# Side-chain swaps in a nanobody against ZapA

The target is cell division protein ZapA from Thioalkalivibrio: MNFLPYEFTTPTGDAISFEFRLHPETGSATRVHQLLDRILHTLNHEIALLGETRNGDLLQALAMAMAVRTEMIPADPELTRRLALDVMEQALQSLQHARHQEIPVGHA

The starting nanobody, numbered sequentially along its chain: EVQLVESGGGLVQAGGSLRLSCVASGINVEYAALAWYRQPPGNERDWVATIYKDLLSYADSVKGRFTVSRDNAKNTLYLQMNSLEPEDTATYYCWDLFYDIWGQGTLVTVSS

A model of the two together, with the target as the first chain:
């Protein structure tokens, strides 16, 4: 099985470790990692600049971004939509193994 | 290296049948998102059929006459073409969505 380890640091400094199950036909796990990292970094940067962002608004924006990218694939719409749903479901199923690690808080 | 190689094209009489093959390497057809396209002489490529897991989808112009399938043991995609018409004359290509790659094509000529 192909897995992509990914570590994400929250704005409060906590680490979340993921092990995403990749689609068997993934061309480059490295490229997926690079794109994921840039997307999350960009989002964190914008959220910090704009202030409060509601969870529902963020999740909706991400879902709409995926829909837009799916429509841009010049192929059978039934195929591209089915594939988009499959890769999303796989990513969400991979959350069952996410590990949350608190960064130690030192007291002098 | 990922490659798709089509074969099985040729000259066939209207009403006849032909089976095209697309042998894949570097990808696994069992899990791949694959499609057949065709390019009639002097025209753009047109989508013909799709196979991905249990999804089978066909262009209206070929429904009931063409069947897409795969043989996982041979890592091969097939297009069975029946009741061929002169309008089916084209170069036929297989395509993989994930890698966005095409085979070299195989020419099908349907004579009246």
């Amino acid at each position: 099985m192909n897995f992509l380890p990914y570590e994400f640091t929250t704005p409060t400094g906590d680490a979340i470790s993921f092990e995403f199950r990749l689609h068997p036909e993934t061309g480059s796990a490295t490229r997926v990692h690079q794109l994921l990292d840039r997307i999350l970094h960009t989002l964190n940067h914008e959220i910090a600049l704009l202030g409060e962002t509601r969870n529902g608004d963020l999740l909706q924006a991400l879902a709409m971004a995926m829909a837009v990218r799916t429509e841009m694939i010049p192929a059978d719409p039934e195929l591209t939509r089915r594939l988009a749903l499959d890769v999303m479901e796989q990513a969400l199923q991979s959350l069952q193994h996410a590990r949350h690690q608190e960064i130690p808080v030192g007291h002098a | 290296e990922v490659q798709l190689v089509e074969s099985g094209g040729g000259l066939v009489q209207a009403g006849g049948s032909l089976r095209l093959s697309c042998v894949a390497s570097g990808i696994n057809v069992e899990y791949a998102a694959l499609a057949w396209y065709r390019q009639p002489p002097g025209n753009e490529r047109d989508w013909v059929a799709t196979i991905y897991k249990d999804l089978l989808s066909y262009a209206d112009s070929v429904k009931g006459r063409f069947t897409v399938s795969r043989d996982n043991a041979k890592n091969t995609l097939y297009l069975q073409m029946n009741s061929l018409e002169p309008e089916d004359t084209a170069t036929y290509y297989c395509w993989d969505l994930f890698y966005d790659i095409w085979g070299q094509g195989t020419l099908v000529t349907v004579s009246s």

All structures and changes in binding described here were predicted by computation, and none was confirmed by measurement.

## The CDR2 edge and the base of CDR3

The first variant carried T50D in CDR2, and predicted affinity was essentially unchanged. The nanobody's Thr50 had hydrogen-bonded to target Asp76 and rested against target Leu79. Aspartate still touched both, but it put a negative charge beside Asp76, and the hydrogen bond from binder Ser57 to that residue also disappeared. The contacts did not explain why this cost so little. The starting design remained the baseline, the best design so far and the parent of the next variant.

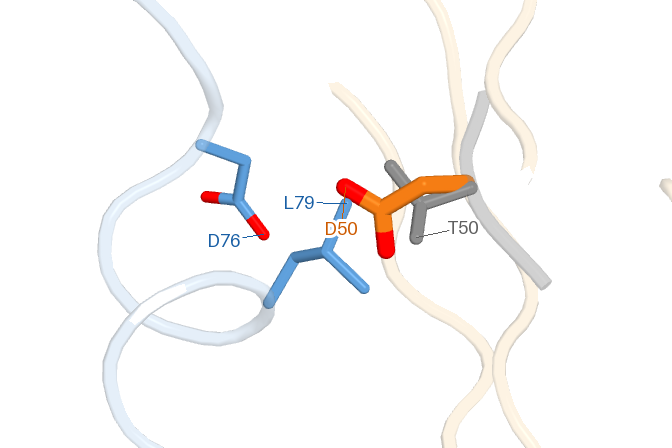
T50D beside target Asp76 and Leu79, with the old side chain in gray, the new one in orange and target residues in blue. The close-ups each come from a single predicted structure, whose polar contacts are dashed; a bond that most other predictions lack is treated as absent in the text.

With T50Y at the same position, the nanobody was expected to be a much weaker binder. No reliable bound arrangement emerged, so there were no new contacts to inspect. Tyrosine has a hydroxyl, as threonine does, but carries it beyond a large ring, which probably could not fit against target Asp76 and Leu79. Thr50 stayed.

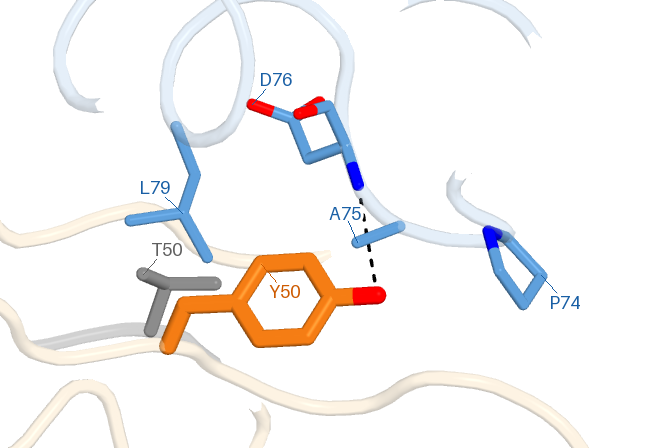
T50Y with target Pro74, Ala75, Asp76 and Leu79.

The swap W95T, at the base of CDR3, was expected to reduce affinity sharply. Binder Trp95 had lain against target Ala75, and with threonine in its place the complex could not be modelled with confidence. The broad indole ring may have supported the nanobody's own loop as well as covering the target, so Trp95 was retained.

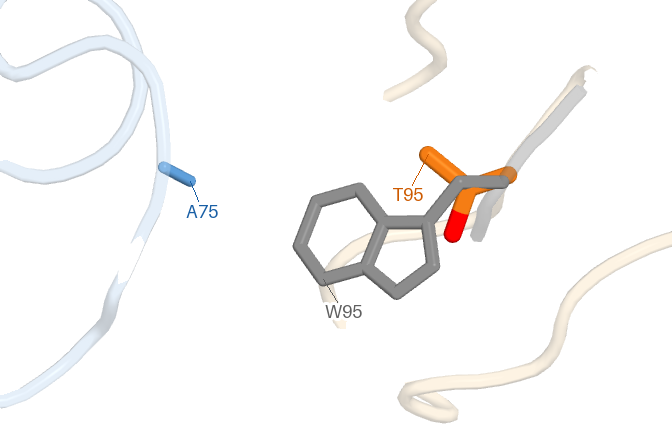
W95T near target Ala75.

## CDR2 and CDR3 along the target helix

The next variant combined S57R in CDR2 with L97Y in CDR3, and predicted affinity increased. Binder Ser57 had hydrogen-bonded to target Asp76. The longer, positively charged arginine formed a salt bridge with it and also lay against target Glu78, which binder Leu55 stopped touching. Binder Tyr97 kept leucine's contacts with target Ile73, Leu79 and Leu83, extended to Ala75 and Thr80, and hydrogen-bonded to Thr80.

Both swaps made chemical sense: one brought a positive charge to an acidic patch, and the other brought a ring with a polar tip to a largely hydrophobic surface. Neither was tested alone, so the gain belonged to the pair. Both entered the baseline.

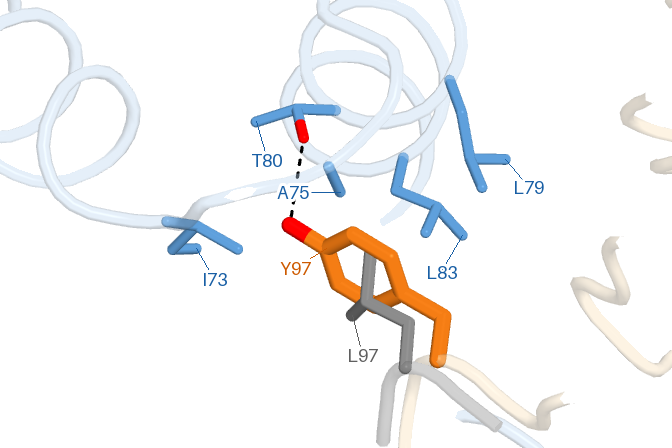
L97Y among target Ile73, Ala75, Leu79, Thr80 and Leu83.

Pairing K53H with D54R in CDR2 gave a variant expected to be a weaker binder. In the baseline, binder Lys53 formed a salt bridge with target Asp86, despite lying near the positive target Arg82, while binder Asp54 paired with Arg82 itself. His53, shorter and mostly uncharged, only grazed Asp86, and Arg54 found no lasting partner. Losing this matched arrangement of charges was the likely cause, and the pair was dropped.

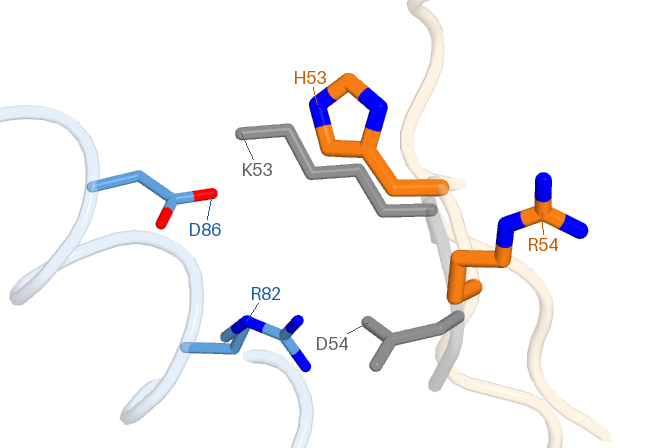
K53H and D54R near target Arg82 and Asp86.

Two CDR3 swaps, Y97I and F98L, together were expected to reduce affinity greatly. Binder Tyr97 had covered the patch around target Leu79 and Thr80, while binder Phe98 had contacted target His23, Glu25 and Leu83. The variant yielded no trustworthy model of the complex. Both replacements were hydrophobic, which suggested that ring shape, size or the tyrosine hydroxyl mattered in at least one position. Neither was kept.

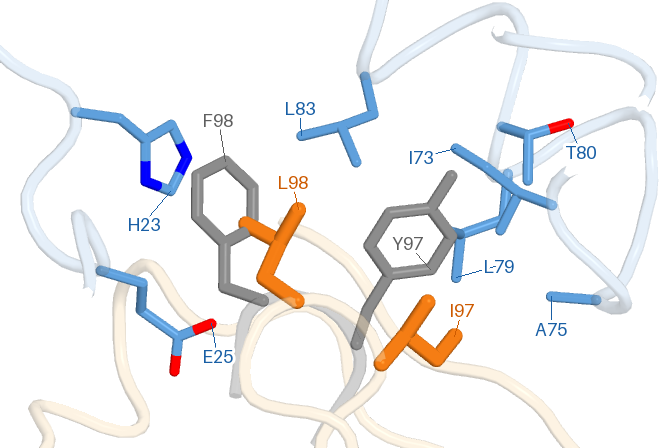
Y97I and F98L with target His23, Glu25, Ile73, Ala75, Leu79, Thr80 and Leu83.

## CDR1 and the charged margins

When Y31H in CDR1 was combined with T50M in CDR2, predicted affinity decreased steeply. Binder Tyr31 had rested on target Pro24, and binder Thr50 had supplied its hydrogen bond to target Asp76. The variant could not be placed on ZapA with any certainty. Methionine is longer than threonine and lacks its hydroxyl, so it may have fitted poorly, but the histidine could also have contributed. The baseline stood.

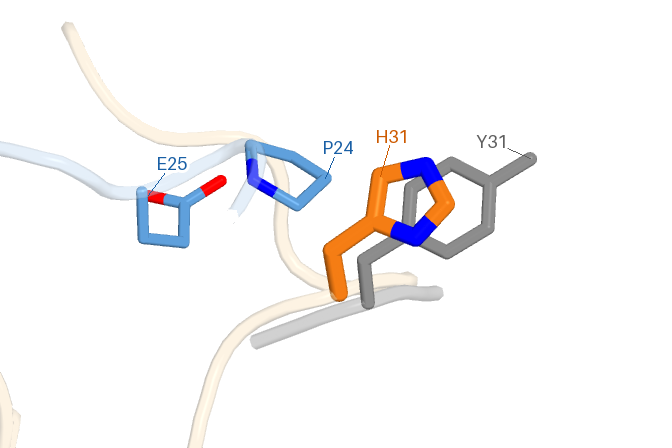
Y31H near target Pro24 and Glu25.

The CDR1 swap I27L left predicted affinity about where it was. Binder Ile27 had packed against target Glu25, whereas leucine, the same size but differently branched, only brushed it. The hydrogen bond between binder Tyr52 and target His23 also vanished. Neither interaction seemed to contribute much, and with nothing gained, Ile27 stayed.

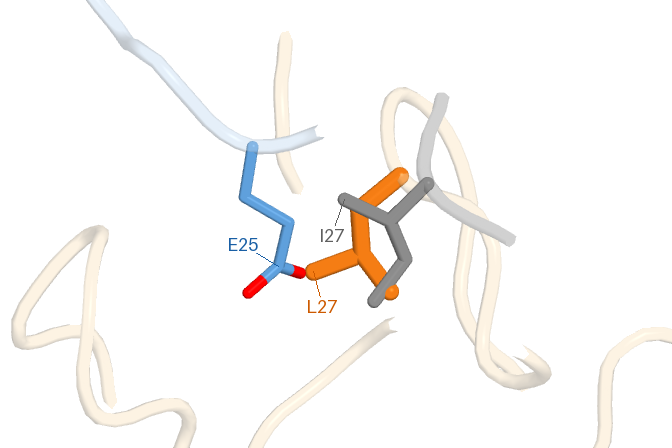
I27L beside target Glu25.

A variant with R57K in CDR2 and D96E in CDR3 was expected to be a far weaker binder. Binder Arg57 had formed a salt bridge with target Asp76 and touched target Glu78, while binder Asp96 had sat near the like charge of target Glu25. Both swaps preserved charge, yet no dependable binding mode was found. Lysine lacks arginine's flat, hydrogen-bonding guanidinium group, and glutamate reaches farther than aspartate. Either difference could have mattered, and both swaps were discarded.

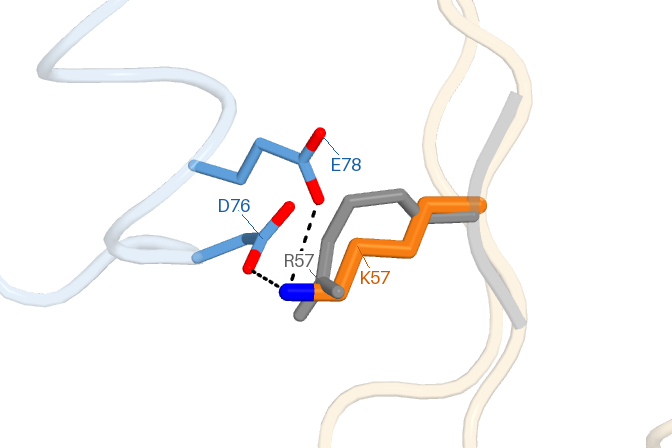
R57K with target Asp76 and Glu78.

## Position 55 and its target neighbours

D96E appeared again, this time with L55F in CDR2, and predicted affinity decreased. Binder Leu55 had touched target Leu79, and phenylalanine spread onto target Glu78 and Arg82 as well. Binder Glu96 no longer sat near target Glu25 and made no persistent contact. More contact and less apparent repulsion did not explain a loss, and the pair was set aside.

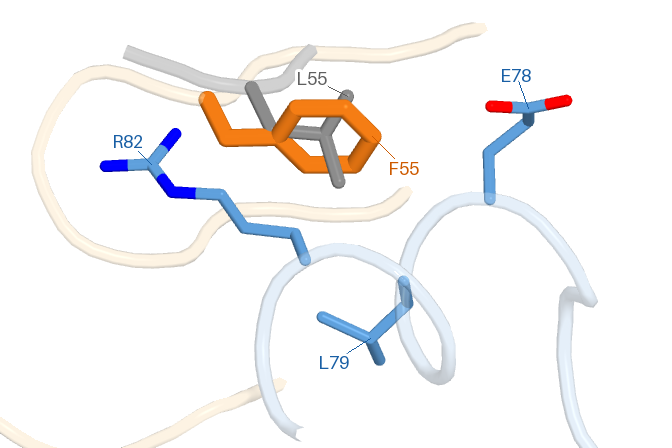
L55F with target Glu78, Leu79 and Arg82.

On its own, L55F was also expected to reduce affinity. The ring again touched target Glu78, Leu79 and Arg82, and binder Lys53 was no longer close to Arg82. This swap was therefore enough to cause a loss without D96E. The contacts gave no clear reason, although a rigid ring between charged side chains might have hindered their pairing or their access to water. Leu55 remained.

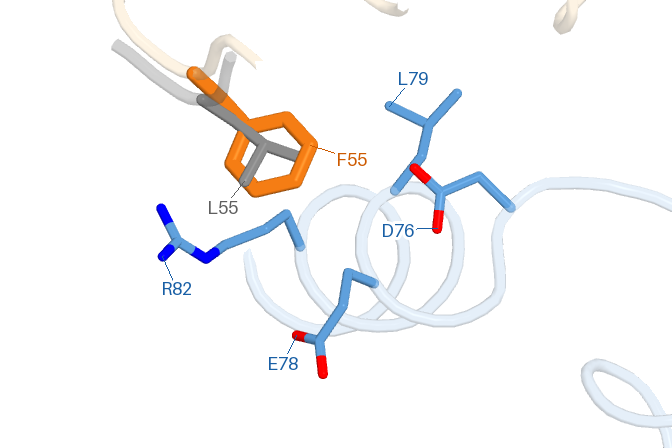
L55F with target Asp76, Glu78, Leu79 and Arg82.

## The CDR3 aromatics and the CDR2 contacts

The CDR3 swaps F98S and Y99D were together expected to make the nanobody a weaker binder. Binder Phe98 had reached target His23, Glu25 and Leu83, and binder Tyr99 had lain on target Glu25 and Gly27. Neither replacement held a stable contact. Binder Tyr31 picked up Glu25 and binder Asp96 was no longer near it, but this evidently did not compensate. Lost ring packing or the added negative charge could have been responsible, and neither swap was adopted.

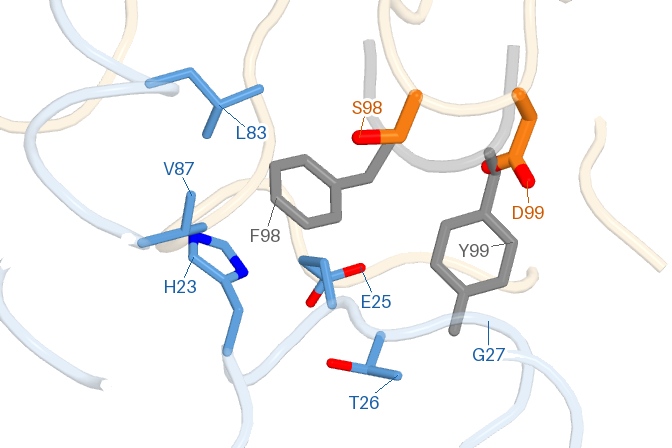
F98S and Y99D with target His23, Glu25, Thr26, Gly27, Leu83 and Val87.

In CDR2, T50V together with K53F was expected to reduce affinity by a large margin. Valine, almost threonine's shape, touched target Asp76 and Leu79 but had no hydroxyl to offer Asp76. Binder Phe53 lost lysine's salt bridge with target Asp86 and only skimmed target Arg82. Each swap had put a nonpolar group in place of an aspartate's polar partner, plausibly explaining the loss, though their shares could not be separated. The baseline was unchanged.

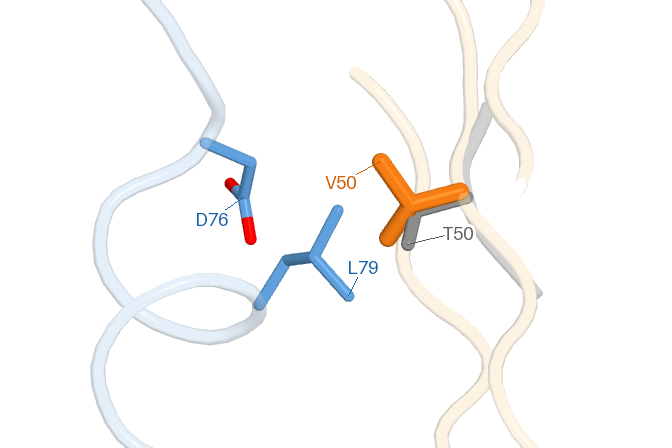
T50V beside target Asp76 and Leu79.

For the single swap T50L, predicted affinity decreased markedly. Leucine could not reproduce threonine's hydrogen bond to target Asp76, and the modelling settled on no convincing complex. Across the variants at binder position 50, only the small, polar aspartate had been tolerated, suggesting a tight site that suited a compact polar group. Thr50 was kept.

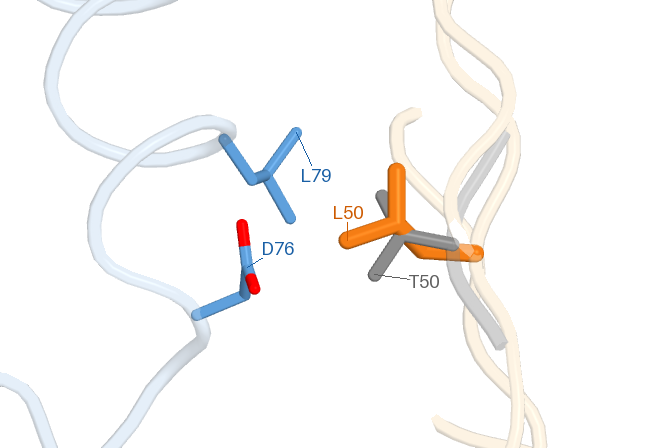
T50L with target Asp76 and Leu79.

## The target's loop and the end of its helix

The CDR3 swap Y99G was expected to enhance affinity. Binder Tyr99 had packed on target Glu25 and Gly27, whereas glycine made only glancing contact with Glu25. Binder Tyr31 also left target Pro24, binder Tyr52 lost its hydrogen bond to target His23, and binder Lys53 was no longer near target Arg82. Apart from that possible relief of repulsion, the contacts did not explain the gain. Glycine's flexibility may have let CDR3 settle more comfortably. It joined the baseline, and its effect suggested that losing Tyr99's ring had not been the problem in the F98S and Y99D variant.

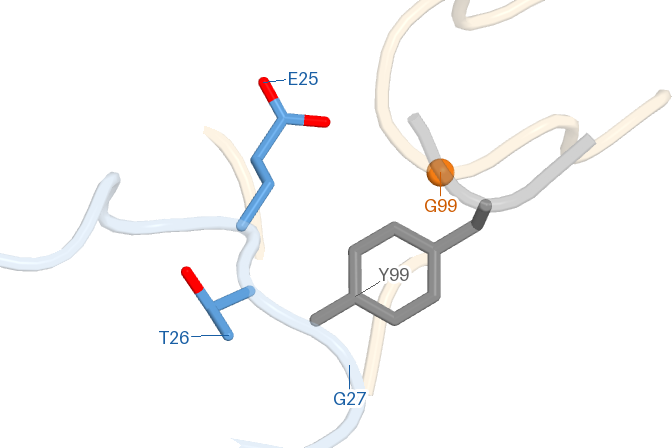
Y99G with target Glu25, Thr26 and Gly27.

With D54F in CDR2, the nanobody was expected to be a weaker binder. The salt bridge from binder Asp54 to target Arg82 was lost, and phenylalanine formed no consistent contact in return. Binder Leu55 regained a contact with target Glu78, apparently too little to make up the difference. This single swap supported the value of a negative charge facing Arg82, and Asp54 stayed.

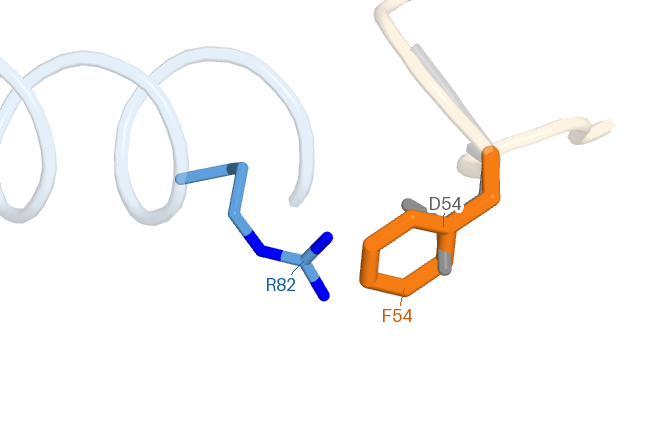
D54F near target Arg82.

After the CDR3 swap F98W, predicted affinity increased. In the baseline containing Gly99, binder Phe98 touched only target His23 and Glu25. Tryptophan kept those contacts, reached target Leu83 and Val87, and hydrogen-bonded to the backbone of Glu25. Its larger ring seemed well suited to spanning the target's loop and helix, and its ring NH offered a donor that phenylalanine lacks. Trp98 was carried forward.

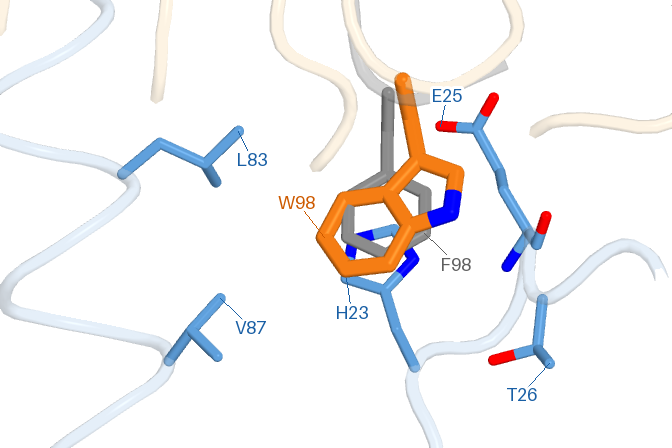
F98W among target His23, Glu25, Thr26, Leu83 and Val87.

## What ZapA wants from a binder

The best design carried S57R, L97Y, F98W and Y99G. It was expected to be a much stronger binder than the starting nanobody, although its interface was modelled with only moderate confidence.

Its sequence was: EVQLVESGGGLVQAGGSLRLSCVASGINVEYAALAWYRQPPGNERDWVATIYKDLLRYADSVKGRFTVSRDNAKNTLYLQMNSLEPEDTATYYCWDYWGDIWGQGTLVTVSS

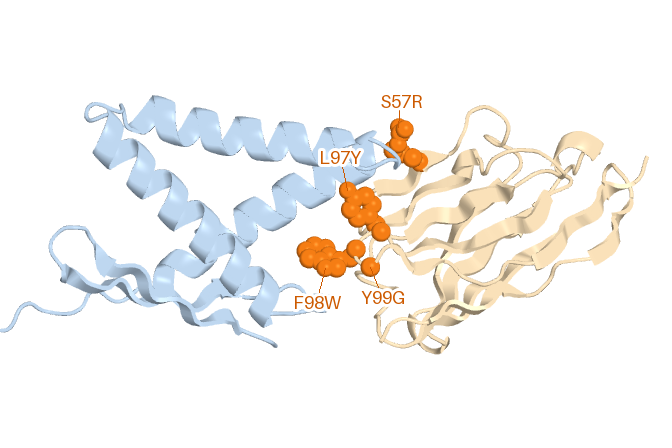
The final complex, with the target in pale blue, the binder in pale orange and side chains that differ from the start as orange spheres.

The predictions favored aromatic cover for the target's hydrophobic surface: binder Trp95 on Ala75, Tyr97 across Ile73, Leu79 and Leu83 with a hydrogen bond to Thr80, and Trp98 spanning from His23 and Glu25 to Leu83 and Val87. Binder Tyr52, never swapped, also lay along the helix and hydrogen-bonded to target Asp86.

Around that surface, they favored polar partners matched to the target's charges. Binder Thr50 and Arg57 met Asp76, binder Asp54 met Arg82, and binder Lys53 met Asp86. The evidence for Lys53, Arg57 and Tyr97 came only from paired swaps, so their individual contributions remained uncertain.

The predictions weighed against bulky or nonpolar side chains at binder position 50, shrinking Trp95, stripping the rings from positions 97 and 98, and disturbing the CDR2 salt bridges. They also preferred leucine to phenylalanine at position 55 and glycine to tyrosine at position 99, so a larger side chain that touched more of ZapA was not always favored.